Reshaping a helical minibinder for human Hikeshi

The very first residue of human Hikeshi, a methionine, forms part of the site studied here, alongside a proline-bearing loop and several acidic side chains. The binder is a helical miniprotein of 97 residues. All structures and binding outcomes below come from computation, and none has been measured.

Target sequence: MFGCLVAGRLVQTAAQQVAEDKFVFDLPDYESINHVVVFMLGTIPFPEGMGGSVYFSYPDSNGMPVWQLLGFVTNGKPSAIFKISGLKSGEGSQHPFGAMNIVRTPSVAQIGISVELLDSMAQQTPVGNAAVSSVDSFTQFTQKMLDNFYNFASSFAVSQAQMTPSPSEMFIPANVVLKWYENFQRRLAQNPLFW

Starting binder sequence: SDRERLILLAKWAAILLRLALRLARQGNTEKAKEFIEKAIEYLRRIEKLATTPEEEEIVEQAIEAAQEALQLLEQGKPDEVEEILREAIELLEELIQ

Predicted structure:
């Protein structure tokens, strides 16, 4: 359903489901994390009139979770980048995760996703510095990702004249997408801002 | 794949029924009915993707449970809806497995 990406780390695609409508990703060593990407995973979008409220949780000085509303993901905006580097001492937000009976280690934070009505989400106010959507930065990342994928995949392309039964079509070996994904992740691990 | 689509539809249907149960407990019967109706739409799509007799039986039972819950809300019997919605959610969890 959801994915979570931190630069230099493996993509998380297996959220812990803590209720039917609530999902959590763990972020170990969260103090080294500046940005988190949250995105929709899979081919079936939110039901009409629904979306996801995205929260960041960190342990306070007493080890108690502090939850902060980062923003939203919707069918119209199925991925978002959130800045968390300035939130590690902020005030908590109203949140739907309740008192989770989970003992936290001091170095582990969480990303929480709550599936909600769009009308309810419209009445929520994210913390002021969480959203990072510089059009230039997002556009540059997207451009570099597209260029990287195109260049990698095109190096494996074969002409349709070399393949049967449809010589008028181009084909890409099925593993090219996986090779691209692994290579792109490795480059991010070496330089989180290589884009 | 059809199996991945079936699982995603079942997960969304379970979320819709969970939200419907919450709304029913709060006395918001009209919204609860809307979410049960949306869940039934997802169950009809699952029915078209089902490939085994076991899957077909599970989705049929889930539709029947959701339809009964909708009928009880229309009759003004929200207290009887919780057990039936939980049954429908459990059937969807079997389908996801």

At the start, binder helix 1 supplies most of the interface. Its W12 lies against target M1, M40, I44, P45, F46, P47 and V115, and hydrogen bonds to the backbone of I44 and P45. Binder R18 and R22 form salt bridges with target E20 and D21, respectively. Each design makes replacements in the best binder so far, called the incumbent.

The first design is R5L+L9I+A14R+L16E+L19I, and predicted binding after these replacements is far weaker. In the incumbent, binder L9, L16 and L19 rest on target I44, P47 and M50, while R5 and A14 only graze the target. The new sequence cannot be placed reliably. A charge facing the nonpolar proline is a plausible cause, but the five changes cannot be separated. The starting design stays.

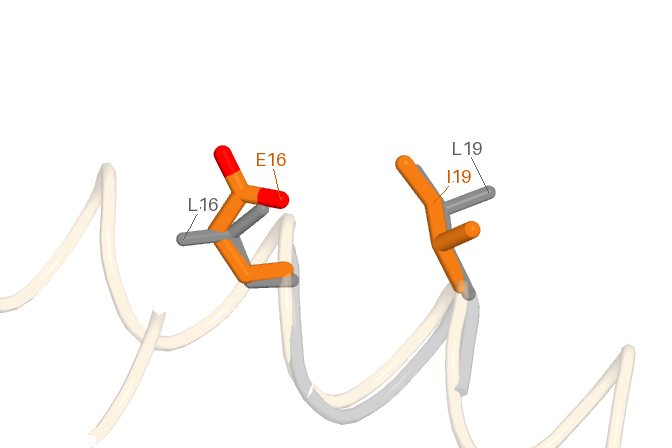
L19I and L16E, with the old binder laid onto the new pose, old side chains gray and new ones orange; target residues, blue in the close-ups, are too distant to be drawn here. Dashes in these pictures mark polar contacts in a single prediction; the text follows the consensus of the predictions, so the two can differ.

Next comes L19K+E34R+F35L+E41L+R86Q, whose expected effect on affinity is slightly beneficial. Binder K19 keeps the leucine's contact with target M50, adds salt bridges to D21 and E116, and hydrogen bonds to the V115 backbone. Lysine probably suits this spot because it has both a nonpolar stem and a charged tip. On helix 2, binder L35 touches target L117 as the phenylalanine did, and the other new residues make no lasting contact. Elsewhere, binder K31 gains a salt bridge to target D119. This becomes the incumbent.

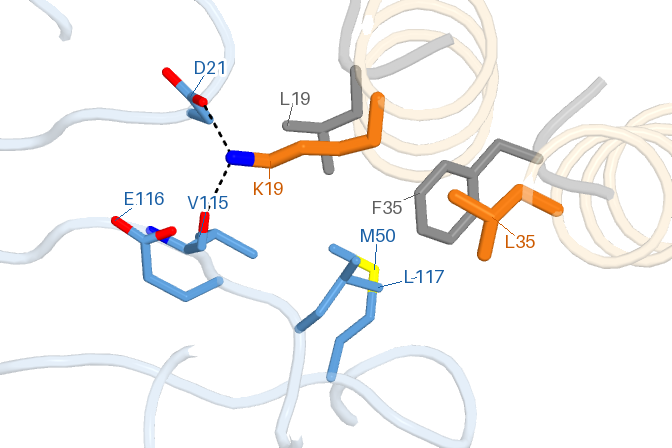
L19K and F35L beside target D21, M50, V115, E116 and L117.

On the next prediction, L16M+K31E+R34E would make binding stronger. Binder M16 touches target P47 but lacks the leucine's contact with M50. Binder E31 gives up the bridge to target D119, position 34 stays off the interface, and binder K19 loses its bridge to target E116. These losses do not explain the gain. All three replacements are carried forward.

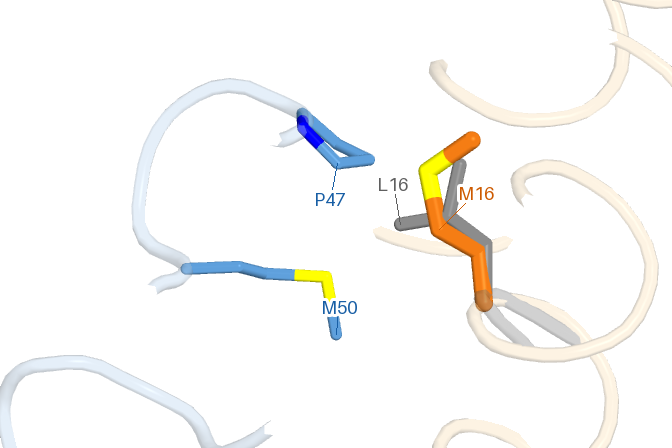
L16M with target P47 and M50.

What L9A+M16L produces in the model is far weaker binding, with no dependable placement on the target. Alanine is probably too short to cover target I44 as binder L9 does. Since leucine at 16 sits against target P47 in earlier incumbents, L9A is the likelier cause, though it is not tested alone. Neither replacement is kept.

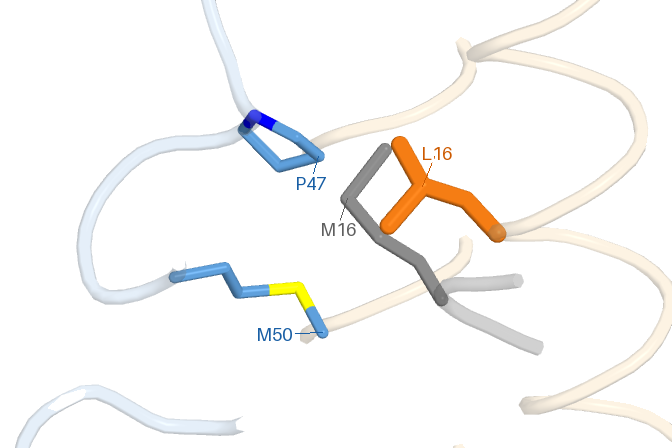
M16L near target P47 and M50.

The next change is Y42D alone, and the binder's predicted hold on the target becomes far looser. In the incumbent, this helix 2 tyrosine leans on target P47, and with aspartate no convincing complex emerges. Aromatic rings pack well against proline, and a short, charged side chain presumably cannot do that job. The tyrosine stays.

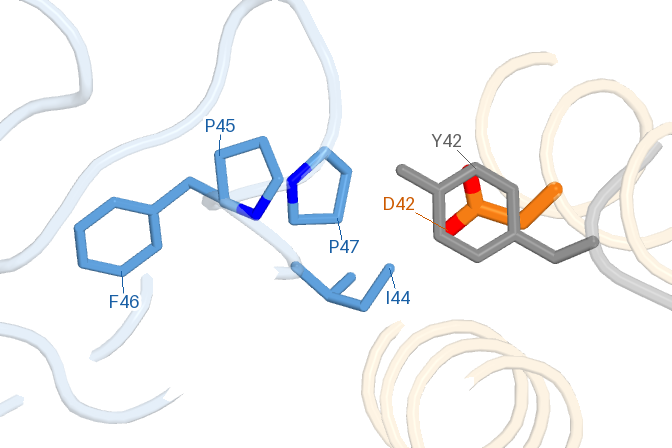
Y42D with target I44, P45, F46 and P47.

Computed binding after M16L+Q26R is weaker. Binder L16 touches target M50 as well as P47, and binder I15 gains contacts with target M1 and F23. Position 26, on helix 1, has no steady partner before or after. The added contacts do not account for the decline, and the incumbent stands.

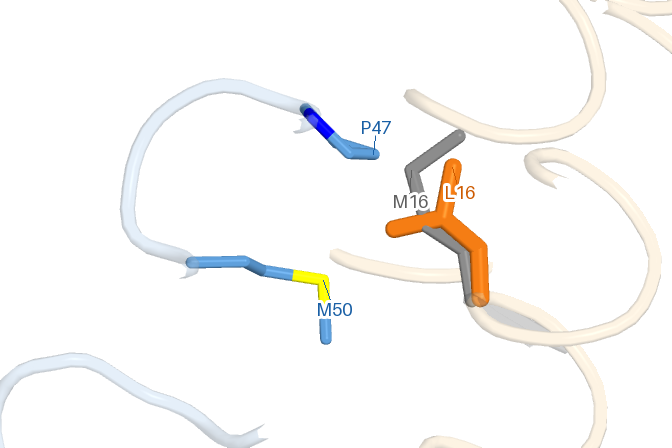
M16L alongside target P47 and M50.

For I15M+M16L, the expected effect on affinity is strongly detrimental. Binder I15 normally fits against target E20, D21 and V115, with M16 on target P47, but the altered binder finds no reliable position. The compact, branched isoleucine may fill its space better than a flexible methionine, although the change at 16 could contribute. The design is set aside.

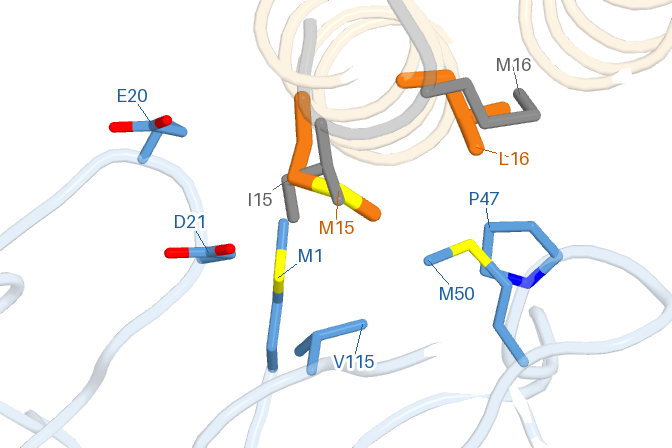
I15M and M16L among target M1, E20, D21, P47, M50 and V115.

As predicted here, M16L+Q26L would make binding weaker. Binder L16 again reaches target P47 and M50, position 26 again has no steady partner, and binder K19 regains its bridge to target E116. Two different residues at 26 now give a similar decline, which hints that the shared M16L carries a cost the contacts do not reveal. The incumbent is unchanged.

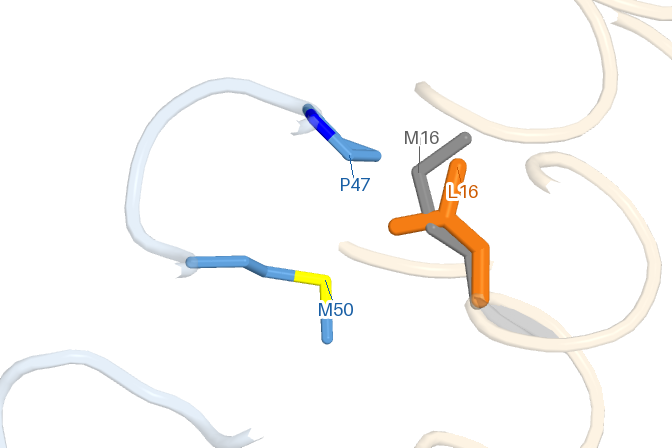
M16L shown with target P47 and M50.

What M16L+R22L produces is slightly tighter modelled binding. Binder R22, on helix 1, bridges to target D21 but also sits near the positive charge of the target's own K22. Leucine gives up both interactions, while binder L16 and I15 gain contact with target M50. Since the other designs containing M16L fare worse, R22L is the likely help, perhaps by relieving repulsion while binder K19 still pairs with target D21. Both replacements enter the incumbent.

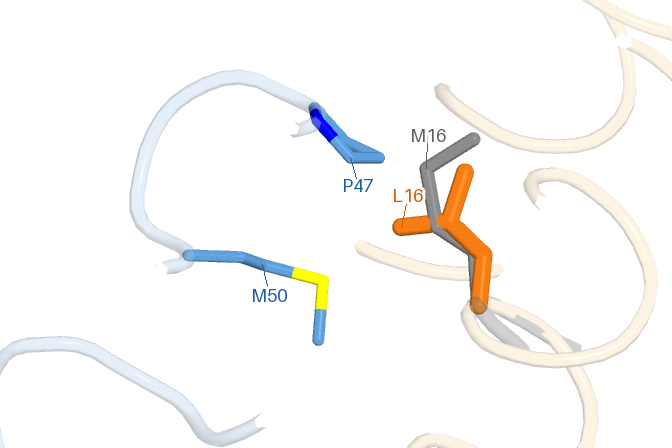
M16L next to target P47 and M50.

With the change L8V+W12M+L16H+K19H, the computed hold on the target is far looser, and no trustworthy complex remains. These replacements disturb binder L8 on target M1 and I44, the broad footprint of W12, L16 on target P47 and M50, and the salt bridges of K19. Losing the tryptophan's large ring is an obvious suspect, but its share is unknown. None is retained.

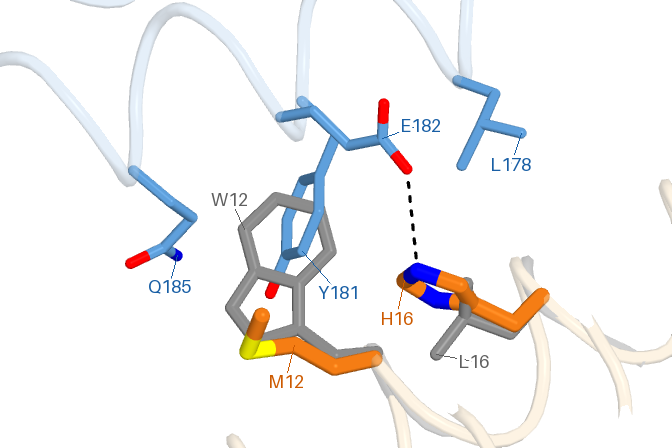
W12M and L16H, with the old binder laid onto the new pose and target L178, Y181, E182 and Q185 drawn.

Binding after L22R+L23F is predicted to be weaker. Binder R22 recovers both its bridge to target D21 and its closeness to target K22. Binder F23 presses on target L117, which the leucine only brushed, but binder L35 loses its own contact there. Renewed repulsion, crowding by the ring, or both may be responsible. The incumbent remains.

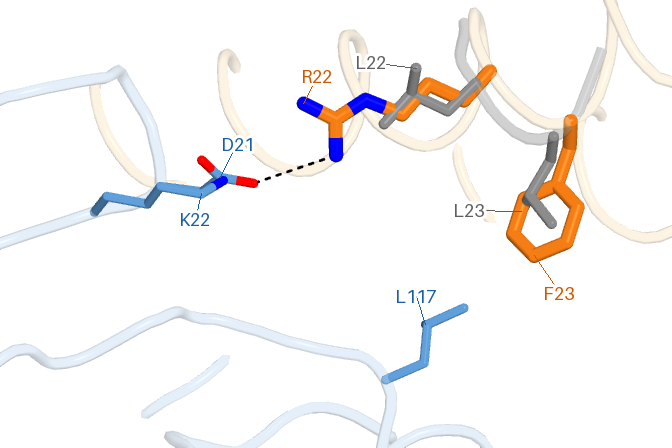
L22R and L23F with target D21, K22 and L117.

The modelled effect of L8I+L22E+E31R+L41E+E93K on affinity is strongly beneficial. On helix 4, binder E93 sits near the like charge of target E20, whereas K93 lies against that residue and forms a salt bridge. Binder R31 also bridges to target D119. These charge reversals plausibly drive the gain, though neither is isolated. Binder I8 keeps target I44 but loses M1, position 41 stays off the interface, and binder E22 comes close to the negative target D21, so not every change need be helpful. All five pass into the incumbent.

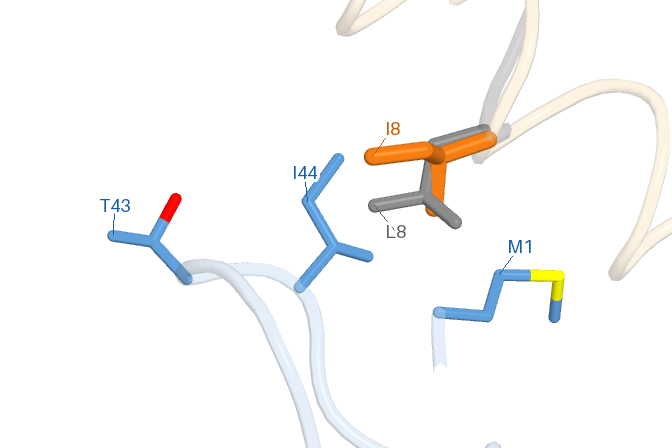
L8I with target M1, T43 and I44.

By the next prediction, L23M+Q26R+E34Y+E90R+I96Y would make binding slightly stronger. Binder M23 keeps the contact with target L117, and R26 has no steady partner. The new tyrosines only skim the target, Y34 at E48 and Y96 at Q17 and E20. E90R removes another negative charge near target E20 without forming a bridge, which may explain the small gain. This design becomes the incumbent.

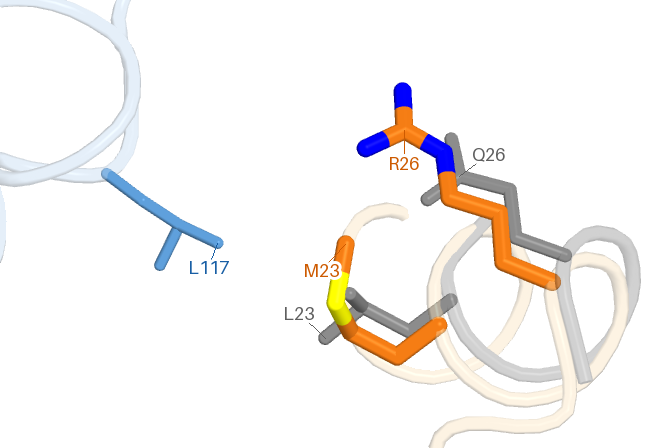
L23M and Q26R, with target L117 drawn.

What L9M+L16E+K19H produces is far weaker predicted binding. Binder M9 still touches target I44, and E16 still lies on target P47 and M50, now setting a charge against nonpolar side chains. Binder H19 keeps contact with target M50 and the V115 backbone, but offers a hydrogen bond to D21 in place of salt bridges to D21 and E116. The changes at 16 and 19 are the likely costs, suggesting that a contact can persist while its chemistry worsens. The incumbent is kept.

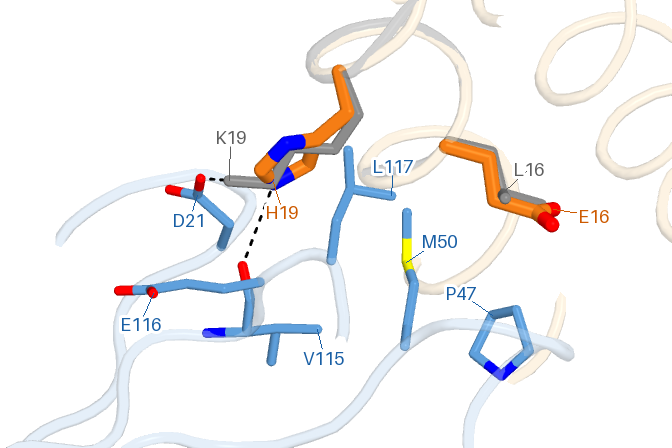
K19H and L16E among target D21, P47, M50, V115, E116 and L117.

The best design overall is the one completed by L23M+Q26R+E34Y+E90R+I96Y. Its interface is confidently modelled, and it is predicted to bind far better than the start.

Final binder sequence: SDRERLIILAKWAAILLRKALEMARRGNTERAKYLIEKAIEYLRRIEKLATTPEEEEIVEQAIEAAQEALQLLEQGKPDEVEEILQEAIRLLKELYQ

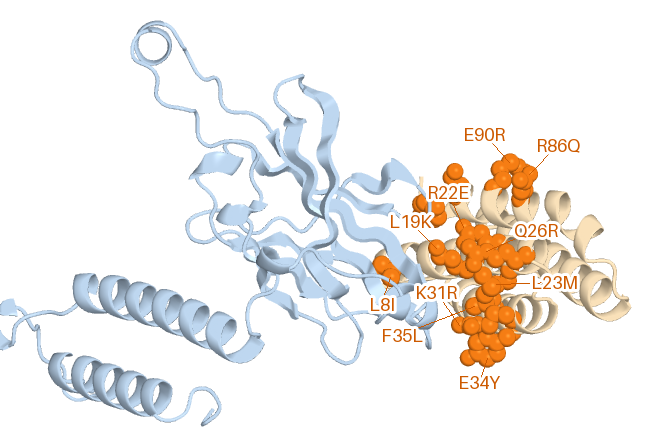
The whole final complex, with the target pale blue, the binder pale orange and side chains that differ from the start as orange spheres.

Against this target, the predictions favor a nonpolar center on the binder: tryptophan at 12, isoleucine at 15, sizeable aliphatic residues at 8 and 9 for target I44, and methionine or leucine at 16 with tyrosine at 42 for target P47. Binder M23 and L35 cover target L117. Around this center they favor positive charges, with binder K19 facing target D21 and E116, R18 and K93 facing target E20, R31 facing target D119, and K38 facing target E48. They disfavor aspartate at 42, the only replacement tested alone. With less certainty, they argue against acidic residues at 16, 90 or 93, smaller side chains at 9 or 12, methionine at 15, histidine at 19, and arginine at 22 beside the target's lysine.